This page concerns a putative toxin-antitoxin system toxin component of the PIN family, from Bacteria.

Target sequence: MRVVVDTNVVVSAAFFGGQPQGILDAWRDGRIEIAVSEAILAEYEAVLRRIAERYPPINPEPVLRLLFSKTRLVQPARVDPTVCADPHDLKFIEAALGGAAQIIVSGDRHLLAVTGIPGVTVLRPAEFVDRLRGAG

Starting binder, a nanobody and the first baseline: QVQLAESGGGLVQPGGSLRLSCSASGGLDGILLVGWYRQAPGKQRELVASILGEKVTKTNYADSVKGRFTISRDNVEKRVYLEMNNLKPEDTAVYYCNALYRTDFYWGQGTQVTVSS

Predicted structure:
């Protein structure tokens, strides 16, 4: 299963227990494949490093090493920018289409509201983790 | 763009308490990291406290304020608070709210806290 993961979900999964960590476990085990564009991967790195600078108990290097070595780099497809109200979120949709990922995992209300994109479903992290258990 | 607004600053005697509040335009959705910083005259701006996460949170405090200050996030009121107790003259500073939204940090205008008799 190939998925695109919103940056805040990566952050939550990397640094908190519970349901978001189940996504990272599935990824480490090879049960899912995380697709990224260059823009998404750069955003993951920037956000993780900025958090680590201001929350010193967190070490971002193990998760960054996995993100750079184990994510699937894809070429984003161009989409109509009106499909999502927040232009910042377009990169996740573009990567999902260009990378043939059927699921975007996000808690962001702008991404969750997206409905007009064939073959792409936006799921909350808890919904996605439940689907992984059911696919079992 | 996110606009941050602080409130709750003022003049207080040593040993007193204040509660600072920070709100964001559009609310707190999508904001995982919020911090309170302060800048005293002639000094560099320094981290006072930070809160990471939305529903499950982790907090971090400067050593100088541990046990006296508490940072919290209220997702219903859509605010981040700094409860400041047992205030000391060295706590006198302009206090700034800071939030990481997407890849950028945003700052409020600051609120003055003065601890003096």
């Amino acid at each position: 299963m190939r998925v695109v993961v919103d940056t805040n979900v990566v952050v939550s999964a990397a640094f908190f227990g519970g349901q978001p960590q189940g996504i990272l476990d599935a990824w480490r085990d090879g049960r899912i494949e995380i697709a990224v564009s260059e823009a998404i991967l750069a955003e993951y790195e920037a956000v993780l490093r900025r958090i680590a600078e201001r929350y010193p108990p967190i070490n971002p290097e193990p998760v960054l090493r996995l993100l750079f070595s184990k994510t699937r780099l894809v070429q984003p497809a161009r989409v109509d920018p009106t499909v999502c109200a927040d232009p910042h979120d377009l990169k996740f949709i573009e990567a999902a289409l260009g990378g043939a990922a059927q699921i975007i995992v996000s808690g962001d209300r702008h991404l969750l509201a997206v409905t007009g994109i064939p073959g792409v479903t936006v799921l909350r992290p808890a919904e996605f983790v439940d689907r992984l258990r059911g696919a079992g | 763009q996110v606009q941050l607004a602080e409130s709750g600053g003022g003049l207080v005697q040593p040993g007193g308490s204040l509660r600072l509040s920070c709100s964001a335009s559009g609310g707190l959705d999508g904001i995982l990291l919020v911090g309170w910083y302060r800048q005293a005259p002639g000094k560099q701006r320094e981290l006072v406290a930070s809160i990471l996460g939305e529903k499950v949170t982790k907090t971090n405090y400067a050593d100088s304020v541990k046990g006296r200050f508490t940072i919290s996030r209220d997702n219903v009121e859509k605010r981040v608070y700094l409860e400041m107790n047992n205030l000391k003259p060295e706590d006198t500073a302009v206090y700034y709210c800071n939030a990481l939204y997407r890849t950028d940090f945003y700052w409020g205008q600051g609120t003055q806290v003065t601890v003096s008799s």

Residues are numbered sequentially along each chain. Structures and outcomes here are all computed: the verdict on each mutant comes from predicted interface scores, not from measured affinities.

## p.Leu100Lys

p.Leu100Lys in the binder: predicted to weaken binding to the target, by a large margin. Leu100 sits in CDR3, and in the baseline its side chain rests against Arg50 and Ile51 on a target helix. With lysine there, the model no longer settles on a trustworthy arrangement of the two proteins, so no new contacts can be read. A likely reason is charge: lysine gives up a greasy contact with Ile51 and brings a positive group towards Arg50, which is positive too. The baseline is unchanged.

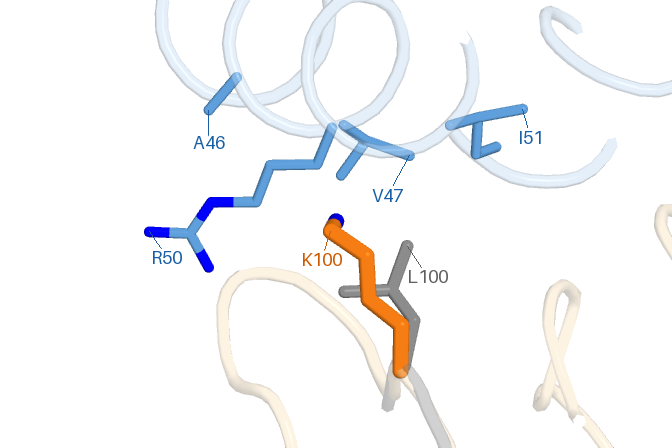
p.Leu100Lys laid onto the earlier design's pose, with target residues Ala46, Val47, Arg50 and Ile51; the old side chain is gray, the new one orange and the target's residues blue. The close-ups each come from a single predicted structure, whose polar contacts are dashed; the text follows the consensus of the predictions, so the two can differ.

## p.Leu52Trp

With p.Leu52Trp, the predicted association of this binder with the target seems to deteriorate badly. Leu52 belongs to CDR2 and touches four target residues in the baseline: Phe16, Ile51, Tyr55 and Ile58. That is a largely hydrophobic patch, and leucine suits it. Tryptophan is hydrophobic as well, yet the model finds no reliable placement for the mutant. Since the greasy character is kept, size is the likelier problem: the larger ring system may not fit where leucine does. The baseline stays as it was.

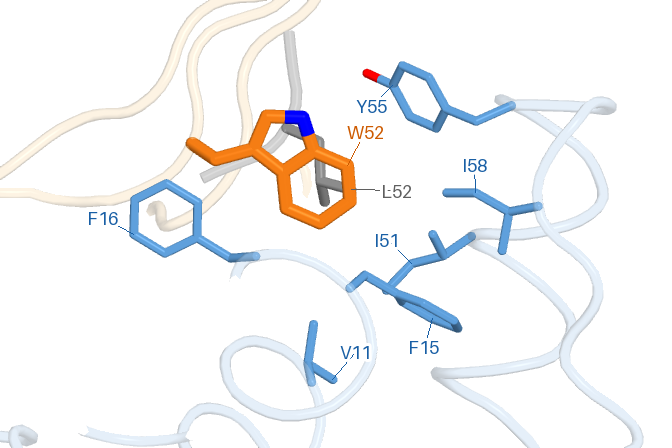
p.Leu52Trp, with target residues Val11, Phe15, Phe16, Ile51, Tyr55 and Ile58.

## p.Leu52Pro

Shown here is the binder carrying p.Leu52Pro, which is predicted to underperform the baseline by a wide margin. The position is the same CDR2 leucine, set among the target's Phe16, Ile51, Tyr55 and Ile58. Once more the modelled complex is too uncertain for contacts to be assigned. Proline is smaller than leucine and restricts the backbone, so the mutant probably loses hydrophobic reach, and the loop may be disturbed as well. The baseline is kept.

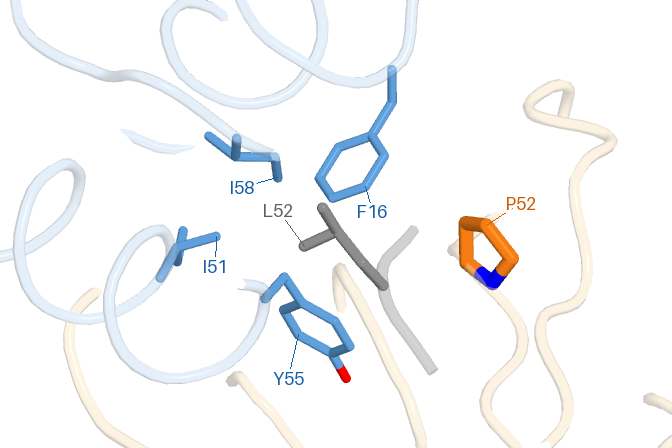
p.Leu52Pro, with target residues Phe16, Ile51, Tyr55 and Ile58.

## p.Leu100Pro

As long as p.Leu100Pro is included, the binder is expected to fall far behind the baseline. This substitution returns to the CDR3 leucine that lies against the target's Arg50 and Ile51. No dependable pose emerges for the mutant. No charge is introduced this time, so charge cannot be the whole story at this position. Proline's short, rigid ring probably fills the space beside Ile51 less well than leucine's flexible side chain. The baseline does not move.

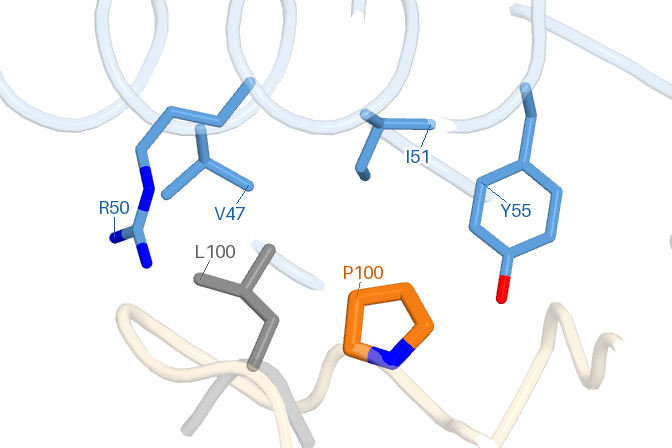
p.Leu100Pro, with target residues Val47, Arg50, Ile51 and Tyr55.

## p.Lys58Met

p.Lys58Met in the binder: predicted to strengthen binding to the target. Lys58 is in CDR2. In the baseline its side chain hydrogen-bonds to the backbone of the target's Phe15 and lies against Phe16 and Tyr55. Methionine gives up the hydrogen bond but keeps both of the other contacts. The inference is that an uncharged, flexible, hydrophobic side chain suits these two aromatic residues better than a lysine, whose charge has no acidic partner among its listed contacts. This mutant becomes the new baseline, so Met58 is present in what follows.

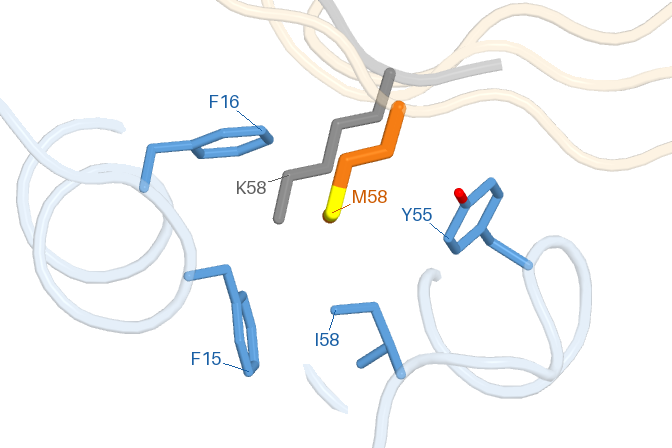
p.Lys58Met, with target residues Phe15, Phe16, Tyr55 and Ile58.

## p.Phe105Trp

With p.Phe105Trp, the predicted association of this binder with the target seems to deteriorate. Phe105, near the end of CDR3, lies against Arg50 and Arg54 of the target. Tryptophan touches the same two arginines, so the change shows up elsewhere. The binder's Ser50 loses its hydrogen bond to the backbone of Arg54, Asn60 loses Pro57, and Leu100 loses Ile51. The larger ring may push the binder slightly out of position, at a cost to these neighbors. Phe105 and the baseline remain.

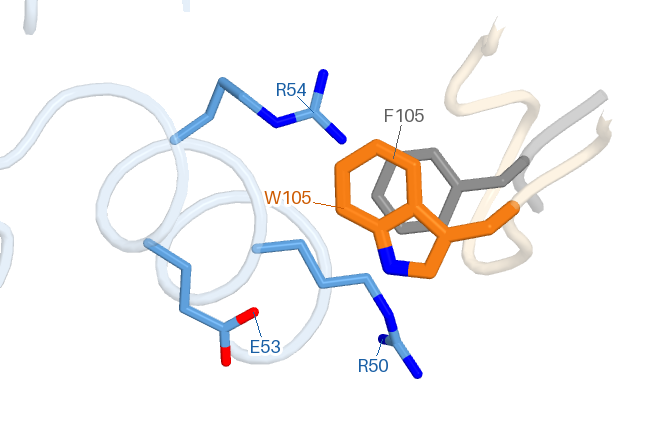
p.Phe105Trp, with target residues Arg50, Glu53 and Arg54.

## p.Gly53Asn

Shown here is the binder carrying p.Gly53Asn, which is predicted to underperform the baseline by a wide margin. Gly53 is a CDR2 residue that makes only marginal contact with the target's Phe16. The mutant has no pose the model can stand behind, so its contacts cannot be compared. Little was at stake in direct contact, which leaves the size of the drop largely unexplained. One possibility is that the loop needs glycine's small size or flexibility here, and asparagine offers neither. The baseline carries on unchanged.

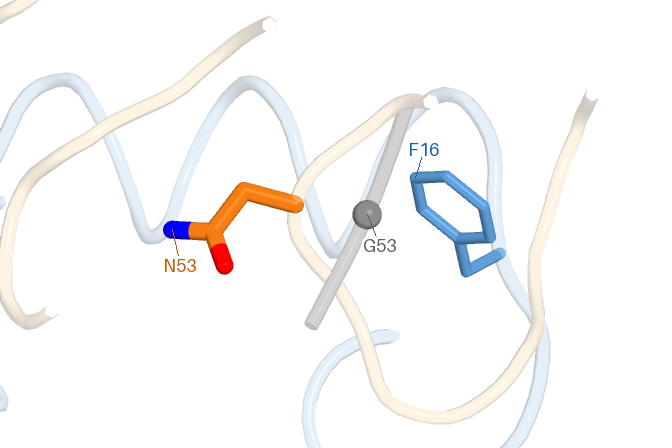
p.Gly53Asn laid onto the earlier design's pose, with target residue Phe16.

## p.Thr103Asp

As long as p.Thr103Asp is included, the binder is expected to fall far behind the baseline. Thr103, in CDR3, sits against the target's Glu43, while its backbone hydrogen-bonds to Arg50. Aspartate keeps the backbone bond but loses the contact with Glu43. Two contacts also vanish in other parts of the binder: Ser50 with the backbone of Arg54, and Asn60 with Pro57. Repulsion is the simple reading, since aspartate and Glu43 are both negative. The baseline keeps its threonine.

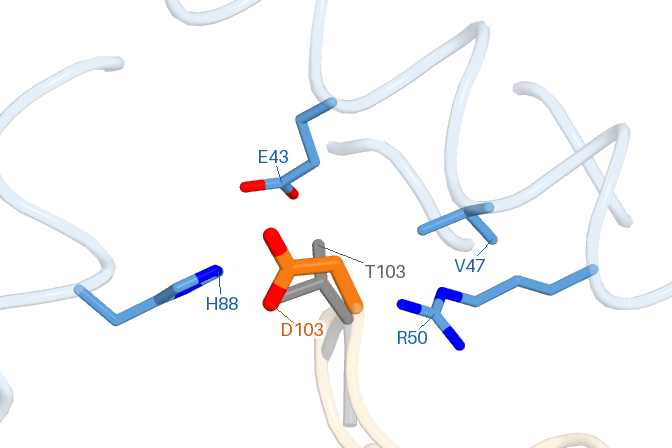
p.Thr103Asp, with target residues Glu43, Val47, Arg50 and His88.

## p.Phe105Val

p.Phe105Val in the binder: predicted to strengthen binding to the target. This is the CDR3 position where phenylalanine lies against Arg50 and Arg54. Valine reaches only Arg54, and the binder's Tyr37 loses a hydrogen bond to that same arginine. In exchange, the framework residue Leu47 now meets the target's Pro56. The contact list alone would not forecast a gain. Given that the bulkier tryptophan is predicted to do worse here, a compact side chain may let the surrounding interface settle more comfortably. The baseline now carries both Met58 and Val105.

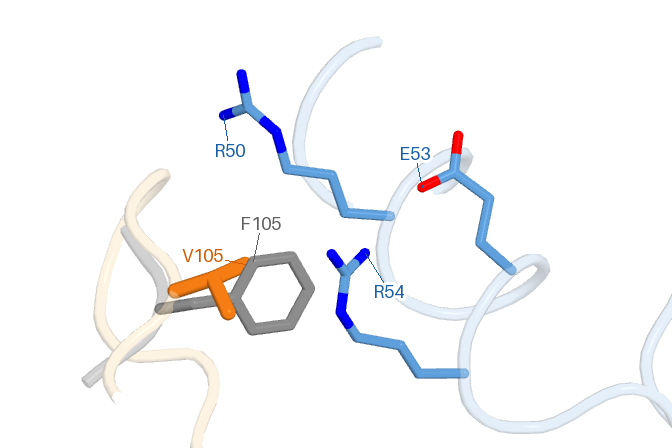
p.Phe105Val, with target residues Arg50, Glu53 and Arg54.

## p.Ser50Asp

With p.Ser50Asp, the predicted association of this binder with the target seems to deteriorate sharply. Ser50, in CDR2, hydrogen-bonds through its side chain to the backbone of Arg54. Aspartate replaces that with a salt bridge to Arg54 and new contacts with Tyr55. Further gains appear elsewhere: Asp29 pairs with Arg109, Met58 meets Ile58, and Asn98 hydrogen-bonds to Arg54. The losses are Leu47 on Pro56, Asn60 on Pro57 and Leu100 on Ile51. The tally does not explain so large a drop, although the lost contacts are mostly nonpolar and burying a charge can be costly. Ser50 stays in the baseline.

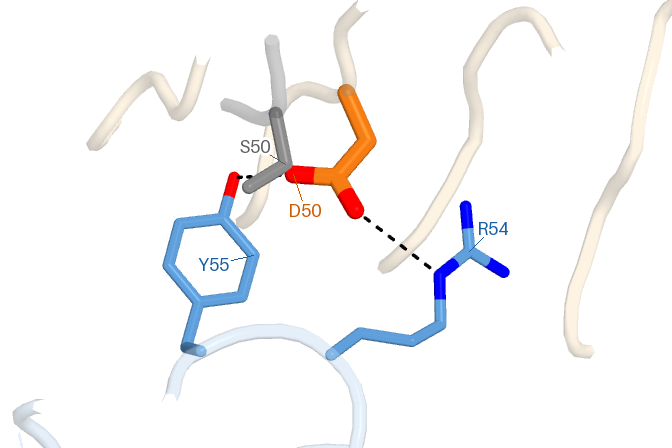
p.Ser50Asp, with target residues Arg54 and Tyr55.

## p.Leu100Arg

Shown here is the binder carrying p.Leu100Arg, which is predicted to underperform the baseline by a wide margin. In the baseline, Leu100 still lies against the target's Arg50 and Ile51. With arginine, the model cannot place the complex with any assurance. As with lysine, a positive side chain would face the positive Arg50 and sacrifice hydrophobic contact with Ile51, which is a plausible cause. The baseline is retained.

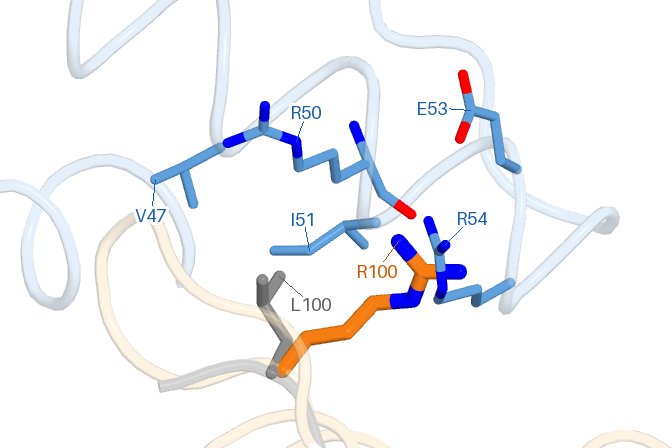
p.Leu100Arg laid onto the earlier design's pose, with target residues Val47, Arg50, Ile51, Glu53 and Arg54.

## p.Thr59Tyr

As long as p.Thr59Tyr is included, the binder is expected to fall far behind the baseline. Thr59 closes CDR2, and its backbone, not its side chain, hydrogen-bonds to the target's Tyr55. In the mutant, Tyr59 holds no lasting contact with the target at all. Tyrosine is much larger than threonine, so it may keep this stretch from coming close enough for the backbone bond. The baseline keeps Thr59.

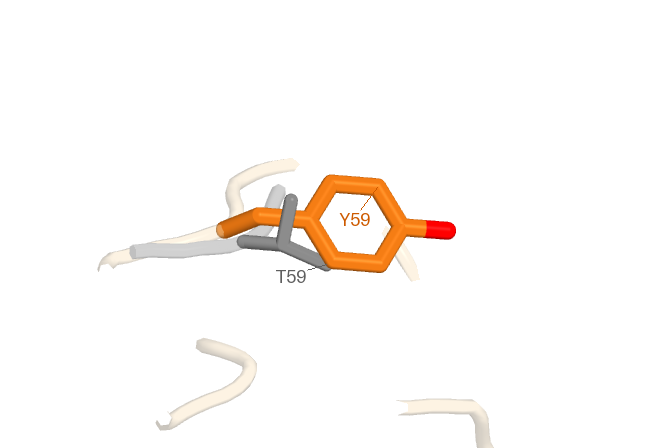
p.Thr59Tyr, with the old binder laid onto the new pose; no target residue is close enough to be drawn.

## p.Leu100Trp

p.Leu100Trp in the binder: predicted to weaken binding to the target, by a large margin. The leucine beside Arg50 and Ile51 is replaced this time by a large aromatic residue. Again, no confident arrangement results. Tryptophan is neither charged nor short of hydrophobic surface, so excess bulk is the most economical explanation. The baseline goes forward with Leu100.

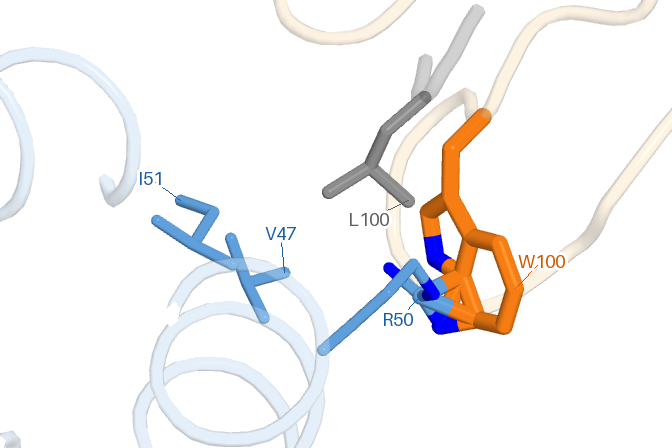
p.Leu100Trp, with target residues Val47, Arg50 and Ile51.

## p.Arg102Lys

With p.Arg102Lys, the predicted association of this binder with the target seems to deteriorate sharply. Arg102, in CDR3, forms salt bridges with the target's Asp86, Asp89 and Asp108 and lies against His88. Lysine preserves all three salt bridges but loses His88, and Leu47 also lets go of Pro56. A positive charge alone is evidently not enough in the model. Arginine's larger, flatter head group probably serves this acidic cluster and its histidine better. The baseline is unaltered.

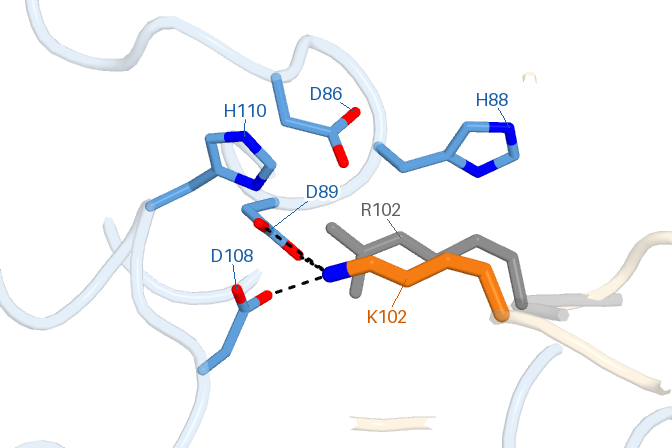
p.Arg102Lys, with target residues Asp86, His88, Asp89, Asp108 and His110.

## p.Gly30Ala

Shown here is the binder carrying p.Gly30Ala, which is predicted to underperform the baseline. Gly30 is in CDR1, and its backbone hydrogen-bonds to the target's Asn8. Alanine leaves only a glancing contact with Asn8, and the bond is gone. Nearby Asp29 gains a salt bridge with Arg109, but this does not make up the difference. Even one added methyl group may be enough to hold the backbone away from Asn8. The baseline keeps the glycine.

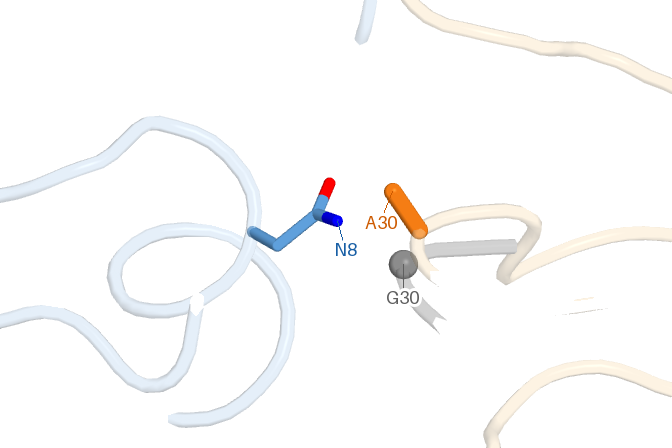
p.Gly30Ala, with target residue Asn8.

## p.Leu33Asp

As long as p.Leu33Asp is included, the binder is expected to underperform the baseline. Leu33, in CDR1, lies against the target's Ile51, Arg54 and Tyr55. Aspartate leaves Ile51, but gains a salt bridge with Arg54 and a hydrogen bond to Tyr55. Around it, Ser50 and Ile51 of the binder form new bonds to Tyr55, while Ser50 loses the backbone of Arg54, Thr59 loses Tyr55 and Leu47 loses Pro56. The new polar contacts apparently do not repay the lost hydrophobic one. Leu33 stays.

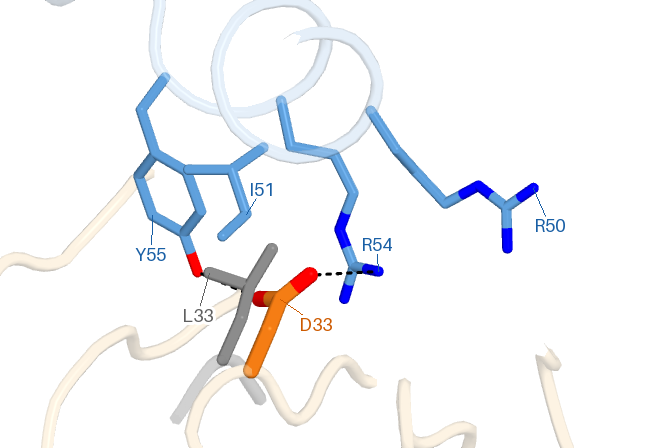
p.Leu33Asp, with target residues Arg50, Ile51, Arg54 and Tyr55.

## The final design

The best design is the baseline carrying p.Lys58Met/p.Phe105Val. It is predicted to bind far better than the starting binder, and each substitution was an improvement when it was introduced.

Final binder: QVQLAESGGGLVQPGGSLRLSCSASGGLDGILLVGWYRQAPGKQRELVASILGEKVTMTNYADSVKGRFTISRDNVEKRVYLEMNNLKPEDTAVYYCNALYRTDVYWGQGTQVTVSS

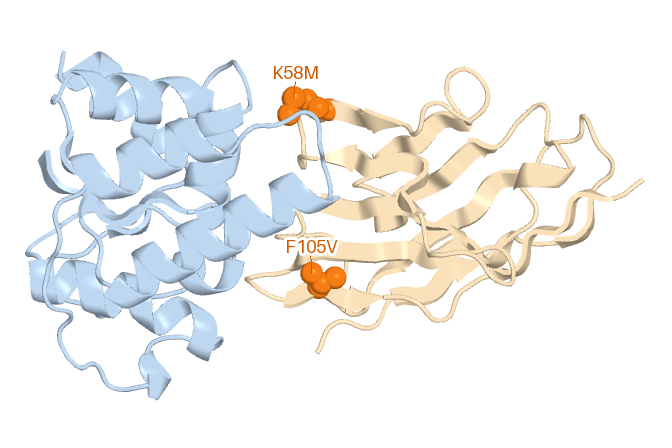
The whole final complex, with the target pale blue, the binder pale orange and the side chains that differ from the start shown as orange spheres.

## What this target wants from a binder

The predictions favor a hydrophobic center flanked by a positive anchor. Leucines at 33, 52 and 100 cover Ile51 and its neighbors on the target. At 52 and 100, tryptophan and proline both fail, as do lysine and arginine at 100, so a medium-sized, flexible, uncharged side chain looks best. At 33, aspartate is predicted to cost binding even with a new salt bridge.

Position 58 favors methionine over lysine against Phe16 and Tyr55. Position 105 favors valine over phenylalanine, and phenylalanine over tryptophan, which points to compactness.

Position 102 calls for arginine, facing Asp86, Asp89 and Asp108 beside His88; lysine is a poor stand-in. At 103, near Glu43, the predictions advise against a negative charge.

Small residues matter where the backbone makes the contact or the loop is tight: glycine at 30 and threonine at 59, and apparently glycine at 53, though the reason there is unclear. Serine at 50 is also best left alone, since aspartate is predicted to do much worse despite its added contacts. That is a useful caution: at this interface, gaining a salt bridge does not by itself forecast a better design.